RsmD from Bacillota is the methyltransferase that modifies guanine 966 of 16S ribosomal RNA. The site addressed here combined helical Gly39 and Tyr40, strand residues Arg168, Leu182 and Pro183, and loops bearing Glu42 to Ala44, Arg66, Glu116, Asp143 to Ala145, Leu185 and Ser186.

The target sequence was: MIKVIGGEFRGRSLASVPGESTRPPLARVRAAVANILAGYIEGASVLDLFAGTGSYSIELISRGARSATCIDKNPKAVETVRRNLASLGIEDRVRLITGDATRIVDLLEKSGCRYEIILVAPPYFTELDEKTMEILGRSPLVDPAGIVVLQQHRRERMEEKWGRLSLRKTYSYGDTRISTYLPDLSDNA

The starting design, a helical minibinder of 65 residues, was: HKEIIAAYEKVVADFEATKEPSPALKKIFSLTKAQFAEFMKNPTSNNAAKLKRAMLKFEITLEQQ

In silico complex, binder last:
């Protein structure tokens, strides 16, 4: 059972996605990520590229984010997110997209979308972490004052720079590594 | 509103005190200034939040210089 840890919906329970293809982050990690993002959350537009149960995005909305776009290629995950949003009364604040995150990023970019917080928490050892960060590093999706959070297994390849995104800090929670990246404004487009 | 204006005034003072500001610092200062103007024109909670994030980025960029 997954619970909202802080903010408006603290203590509310979230449904899990059926099957093993979706693993929610540990509560300790979700709380830590929210704390890392404290200076960014209020009023933010959030992009969650591998949403799963929506637990990260729901946590951020509970703590003051304005809106989220949640993407997952698994339709059961997207339906689970929709149910969780309905139970909390916040469906109007979240756009749900079923699809491949690497393709959807291109569509969002062409629509002129920008985000203050981007969450990249793909399944471990799939290379989706590297593929997604390479795309985001070339993309204007991250607001100039925004932040990208990358969740990896501690044994996955770590980079100090992905195009225009530069590593700010890393955090370790058991086998989970959280890395934050900021856009480097000294680079021209 | 008074606290956010004072915070912006500190950003301006810090920028003016910086000898040879980096291109990154110049860019975030310009963005912060534009967002301050938008906040003063239309002081919504959303514009306040955008200004606060810009000022946070300014501080981080200054520390890295």
């Amino acid at each position: 059972m997954i619970k909202v840890i802080g903010g408006e919906f603290r203590g509310r329970s979230l449904a899990s996605v059926p099957g093993e293809s979706t693993r929610p982050p540990l509560a300790r990690v979700r709380a830590a990520v929210a704390n890392i993002l404290a200076g960014y959350i209020e009023g933010a537009s959030v992009l969650d590229l591998f949403a799963g149960t929506g637990s990260y995005s729901i946590e951020l909305i509970s703590r003051g984010a304005r809106s989220a776009t949640c993407i997952d290629k698994n339709p059961k995950a997207v339906e689970t997110v929709r149910r969780n949003l309905a139970s909390l009364g916040i469906e109007d604040r979240v756009r749900l997209i079923t699809g491949d995150a690497t393709r959807i990023v291109d569509l969002l970019e062409k629509s002129g979308c920008r985000y203050e917080i981007i969450l990249v928490a793909p399944p471990y050892f799939t290379e989706l972490d590297e593929k997604t960060m390479e795309i985001l590093g070339r993309s204007p999706l991250v607001d100039p004052a925004g932040i990208v959070v990358l969740q990896q297994h501690r044994r996955e390849r770590m980079e100090e720079k992905w195009g225009r995104l530069s590593l700010r800090k890393t955090y370790s929670y058991g086998d989970t590594r959280i890395s934050t990246y900021l856009p480097d404004l000294s680079d021209n487009a | 509103h008074k606290e956010i204006i004072a915070a912006y005034e500190k950003v301006v003072a810090d920028f003016e005190a910086t000898k040879e500001p980096s291109p990154a610092l110049k860019k975030i200062f310009s963005l912060t200034k534009a967002q301050f103007a938008e906040f003063m024109k239309n002081p919504t909670s959303n514009n306040a939040a955008k200004l606060k994030r810009a000022m946070l980025k300014f501080e981080i960029t200054l520390e890295q210089q």

All structures and outcomes below were computed, and none was measured in the laboratory. The binder met the target through its second helix (including positions 23 to 35) and third helix (including 46 to 60). Each trial modified the best design so far, termed the baseline. Substitutions always refer to the binder.

In the first trial, variant R53L/L56F was predicted to be a severely compromised binder. The binder's Arg53 had hydrogen-bonded to the backbone of target Tyr40 and Glu42 and lain against Glu116, while its Leu56 covered Gly39 and Tyr40. A leucine side chain cannot form such bonds, which may explain why no reliable pose emerged.

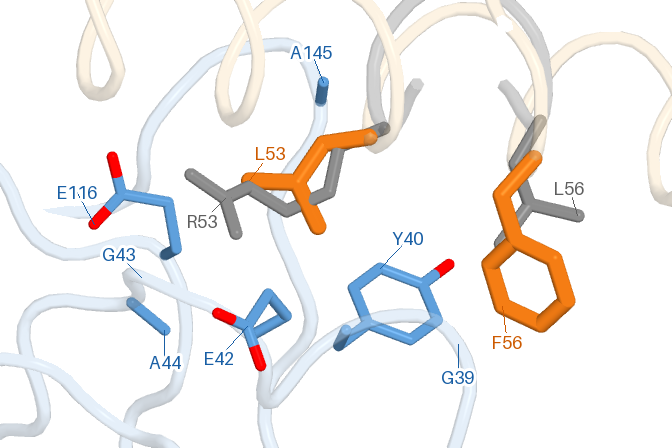
R53L and L56F near target Gly39, Tyr40, Glu42 and Glu116, with old side chains gray, new ones orange and target residues blue. In every panel, a dashed line is a polar contact in that particular model; the discussion ignores those that don't recur across predictions.

N46Y with R53H gave a far looser binder in the prediction. Asn46 had only grazed target Gly43 and Arg66, and the variant could not be placed with confidence. Histidine, shorter than arginine and mostly uncharged, may have been unable to replace its hydrogen bonds.

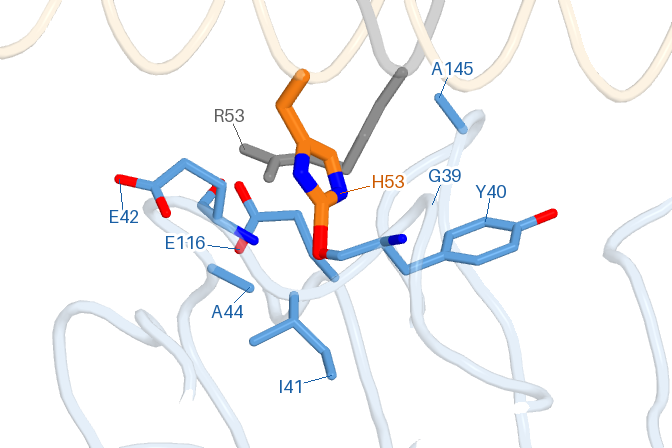
R53H beside target Tyr40, Glu42 and Glu116.

I28Y with L31V was computed to be strongly unfavorable for binding. On the second helix, Ile28 had touched target Leu185 and Leu31 had touched Pro144. No dependable pose remained, perhaps because a bulkier ring and a shorter branch fitted this nonpolar surface poorly.

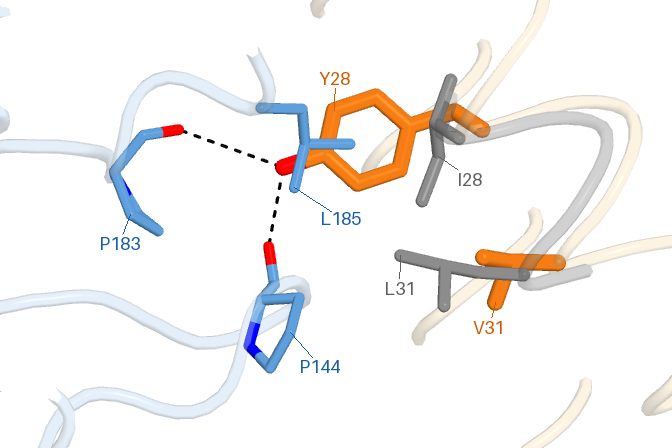
I28Y and L31V near target Pro144 and Leu185.

The binder carrying P23L and K57M greatly underperformed the baseline in predicted binding. Leu23 made fuller contact with target Ser186, and Met57 lay against Ala145, Leu182 and Leu185. However, Lys57's hydrogen bonds to the Pro144 and Pro183 backbone vanished, as did the binder's Leu31 contact with Pro144. Nonpolar contact apparently could not compensate.

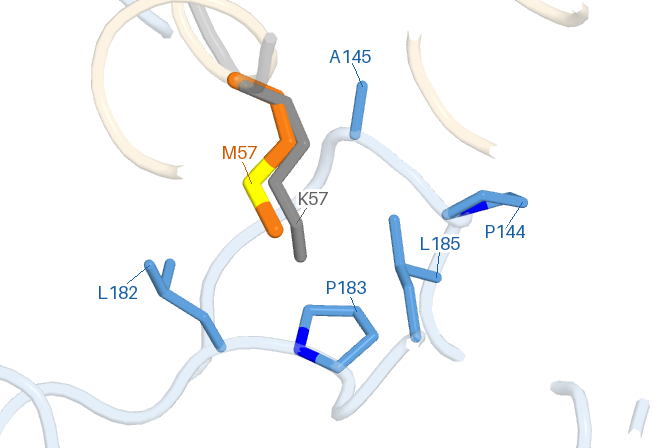
K57M among target Pro144, Ala145, Leu182, Pro183 and Leu185.

Introducing K10Q and N46Q left the predicted affinity essentially unchanged. Position 10, on the first helix, made no lasting target contact in either form. The longer Gln46 gained a hydrogen bond to the backbone of target Gly43, but without evident benefit, and the baseline was retained.

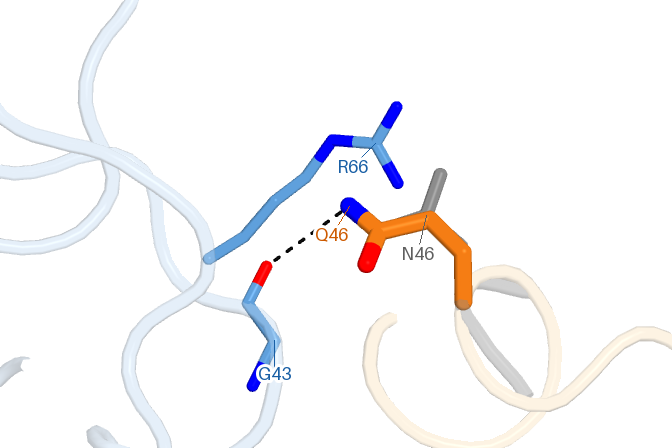
N46Q beside target Gly43 and Arg66.

Checked in silico, K27S with A54D looked like a major downgrade. Lys27 had rested against target Leu185, and Ala54 had just reached Ala145. The variant had no trustworthy pose; serine may have been too short for the former contact, or aspartate's charge poorly accommodated at the latter.

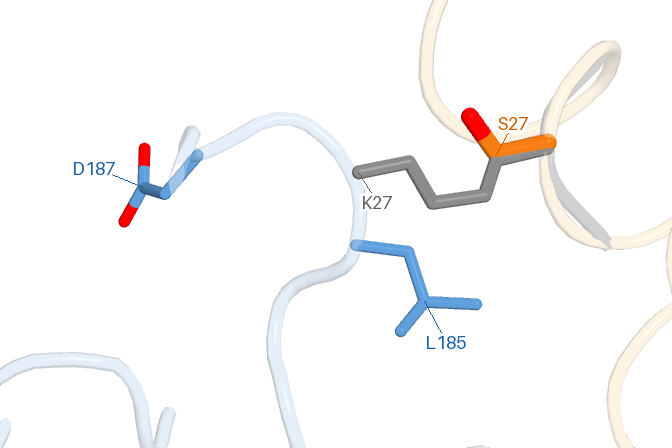
K27S near target Leu185 and Asp187, with the variant laid onto the earlier pose.

Variant L31K/A54T behaved in the model as a badly compromised binder, without a settled pose. It put a charge where Leu31 had met the nonpolar ring of target Pro144, and a branched side chain next to Ala145. Either could have disturbed the fit against this loop.

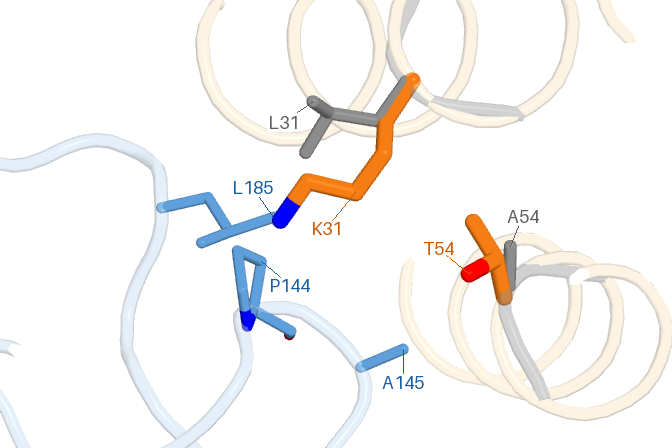
L31K and A54T near target Pro144 and Ala145, superimposed on the earlier pose.

K27L with I60W yielded a much looser predicted binder. Leu27 kept the contact with target Leu185. Trp60, on the third helix, still touched Leu182 but exchanged Ile60's contact with Arg168 for one with Ser166. The indole may have been too large, although this modest rearrangement hardly explained so large a loss.

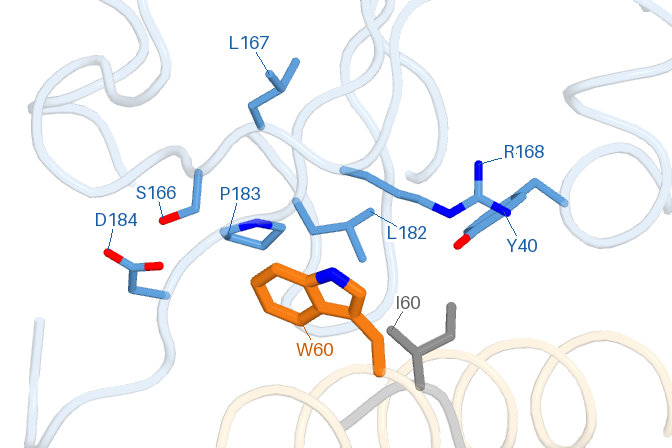
W60, introduced by I60W, near target Ser166, Arg168 and Leu182.

R53E with L56Y was highly unfavorable for modelled binding, and no convincing complex formed. Glutamate could not donate Arg53's hydrogen bonds and would bring negative charge toward target Glu42 and Glu116. Tyrosine may also have crowded Gly39 and Tyr40.

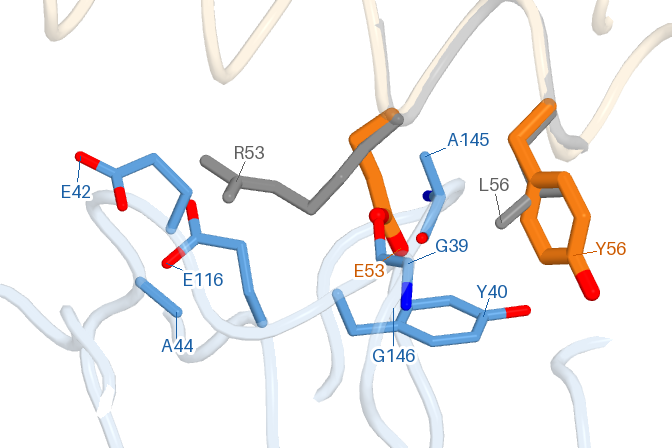
R53E and L56Y near target Gly39, Tyr40, Glu42 and Glu116, overlaid on the earlier pose.

The binder carrying N46Q and K57R outperformed the baseline in predicted binding. Gln46 again bonded to the target's Gly43 backbone. Arg57 preserved lysine's bonds to the Pro144 and Pro183 backbone and its contacts with Ala145 and Leu185, while also reaching Leu182. Since N46Q had appeared neutral alongside K10Q, the broader arginine probably supplied the gain. Both substitutions entered the baseline.

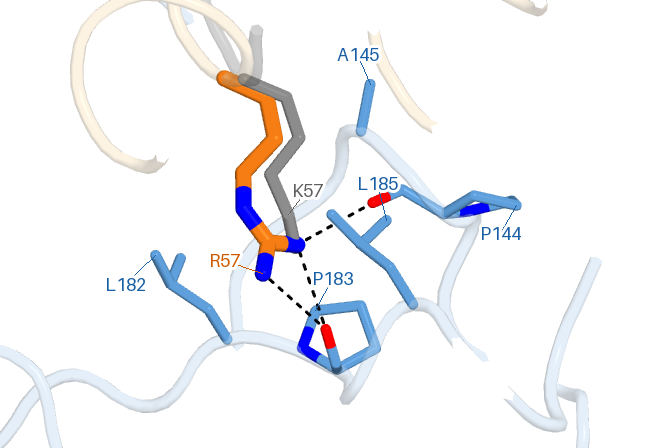
K57R among target Pro144, Ala145, Leu182, Pro183 and Leu185.

Introducing A24Y and L56W sharply decreased the predicted affinity. Ala24 had sat against target Leu185, and Leu56 against Gly39 and Tyr40. Large rings at these close contacts may have held the proteins apart, since no credible pose was obtained.

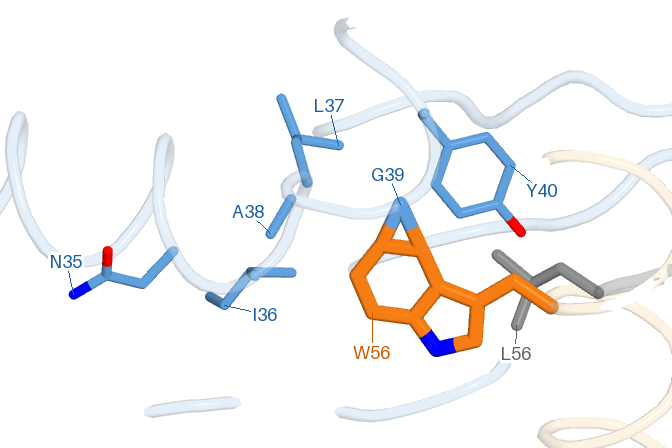
L56W beside target Gly39 and Tyr40.

In silico, A49L with L56M looked like a downgrade. Leu49, on the third helix, still touched target Glu42, and Met56 still covered Gly39 and Tyr40, so the contacts did not explain the decline. Flexible methionine was at least compatible with a defined pose, unlike the aromatic residues in earlier pairings.

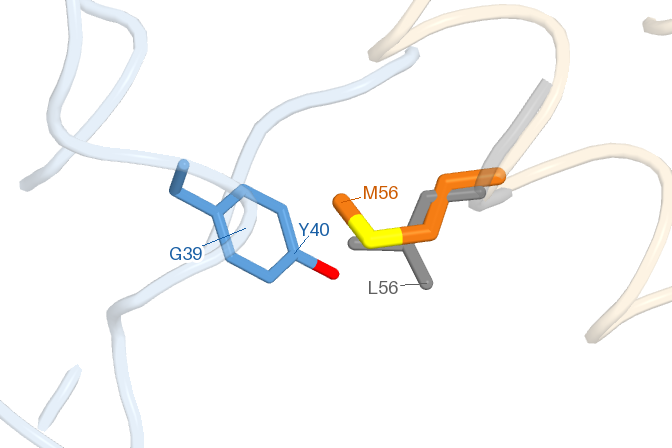
L56M beside target Gly39 and Tyr40.

Variant K27L/R57I was modelled as a severely compromised binder whose placement was uncertain. Leu27 had previously preserved the contact with target Leu185, so suspicion fell mainly on Ile57. Like methionine, it lacked a side-chain donor for the Pro144 and Pro183 backbone.

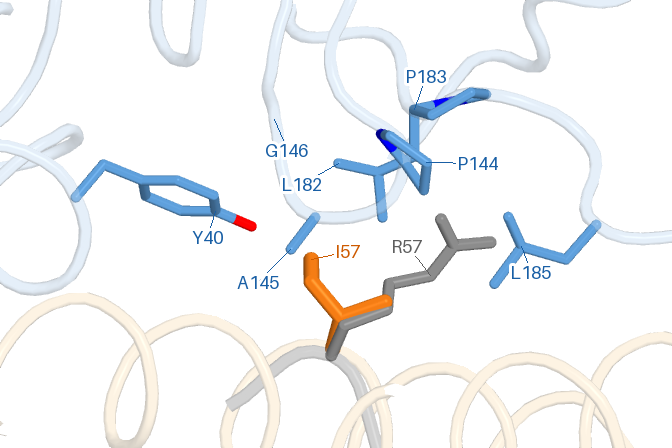
R57I near target Pro144, Leu182, Pro183 and Leu185.

Q46S with R53Q produced a binder expected to be far looser than the baseline. Ser46 lost the bond to target Gly43 and only brushed Arg66, while the binder's Ala49 shifted from Glu42 to Gly43. Gln53 kept the backbone bonds to Tyr40 and Glu42 but no longer nestled against Tyr40. Arginine's length and charge may therefore have mattered beyond hydrogen bonding.

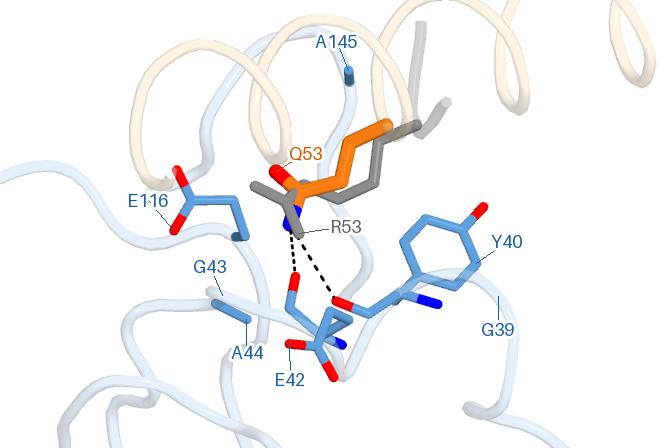
R53Q among target Tyr40, Glu42 and Glu116.

I28Y with R53E was predicted to be very unfavorable for binding. As in the earlier variants containing either substitution, no reliable pose resulted. Crowding at target Leu185 and repulsion near Glu42 and Glu116 were both plausible causes.

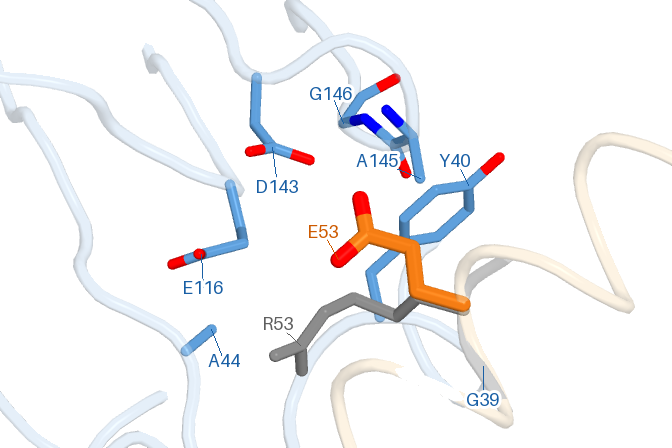
R53E near target Tyr40 and Glu116, with the variant laid onto the earlier pose.

The binder carrying L31I and Q35R surpassed the baseline in computed binding. Ile31 maintained the contact with target Pro144. Whereas Gln35 had made no persistent contact, Arg35 formed a salt bridge with Asp143, and the binder's Gln46 now also lay against Arg66. The new charge pair was a plausible cause, although neither substitution was tested alone. Both were carried forward.

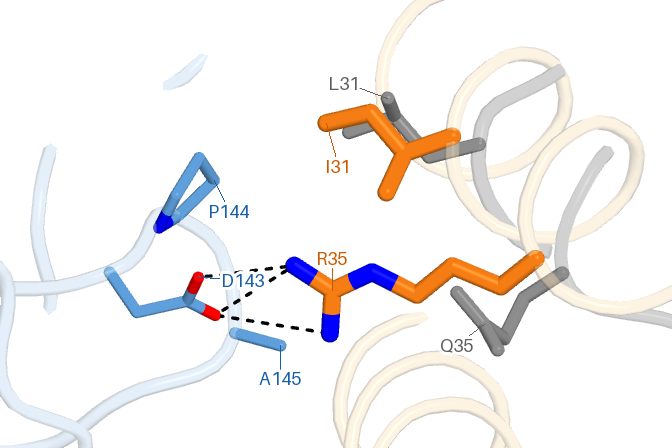
Q35R and L31I beside target Asp143 and Pro144.

Introducing Q46S and I60Q decreased the predicted affinity. Ser46 gave up glutamine's hydrogen bonds to the target's Gly43 backbone and Arg66. Gln60 gained a hydrogen bond to Tyr40 and stayed against Arg168, but left Leu182. The new bond apparently did not offset these losses.

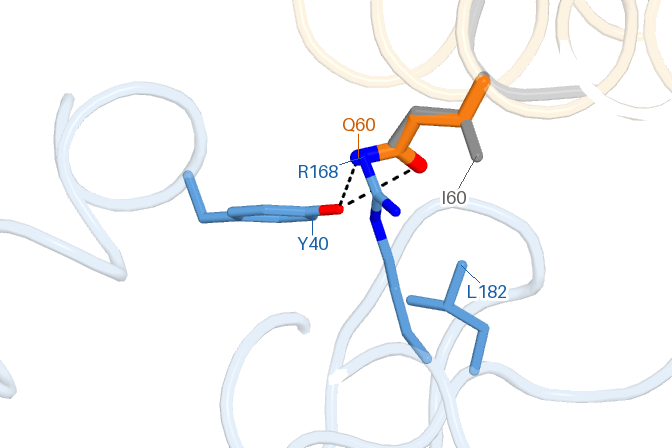
I60Q near target Tyr40, Arg168 and Leu182.

Evaluated in silico, P23F with R35Y looked like a downgrade. Phe23 extended proline's contact with target Ser186 to Leu185 and Asp187, but Tyr35 scarcely reached Asp143. Losing the salt bridge may have outweighed the added surface.

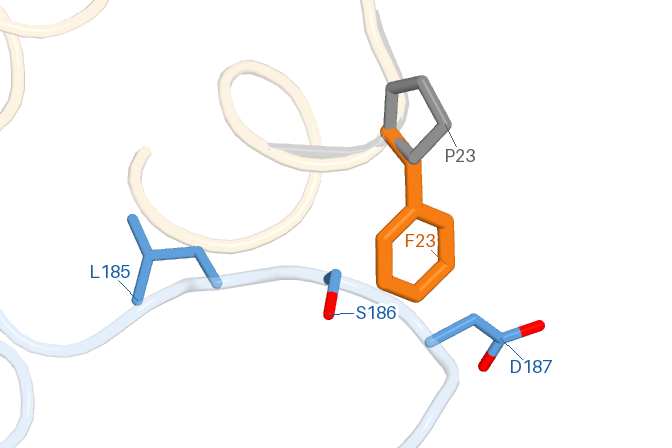
P23F beside target Leu185, Ser186 and Asp187.

The best design overall thus carried L31I, Q35R, N46Q and K57R. It had a confidently modelled interface and was predicted to bind far better than the starting design.

Its sequence was: HKEIIAAYEKVVADFEATKEPSPALKKIFSITKARFAEFMKNPTSQNAAKLKRAMLRFEITLEQQ

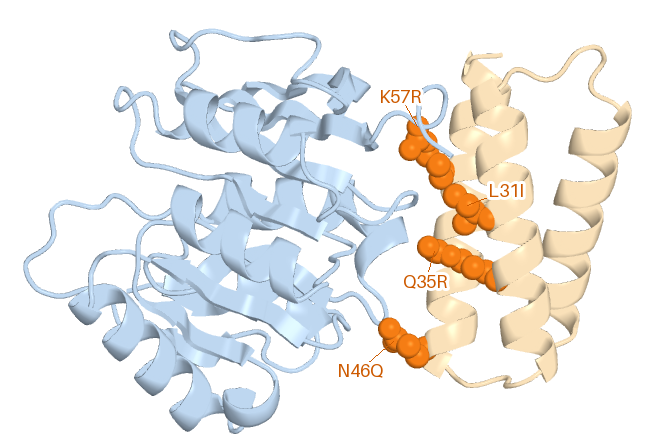
The final complex, with the target pale blue, the binder pale orange and side chains differing from the start as orange spheres.

Because substitutions were paired, preferences at individual positions remained inferences. The predictions favored long, positively charged hydrogen-bond donors at the center of the interface: binder Arg53 toward the target's Tyr40 and Glu42 backbone, and Arg57 toward the Pro144 and Pro183 backbone. They also favored Arg35 opposite Asp143, with Gln46 a weaker preference beside Gly43 and Arg66.

Around these, the predictions favored moderate nonpolar side chains: binder Ile31 on target Pro144, Leu56 on Gly39 and Tyr40, Ile60 on Arg168 and Leu182, and Ala24 and Ile28, joined by Lys27, on Leu185. They argued against replacing Arg53, removing the donor at 57, placing charge at 31, enlarging Ala54, and installing aromatic rings at 24, 28, 56 or 60.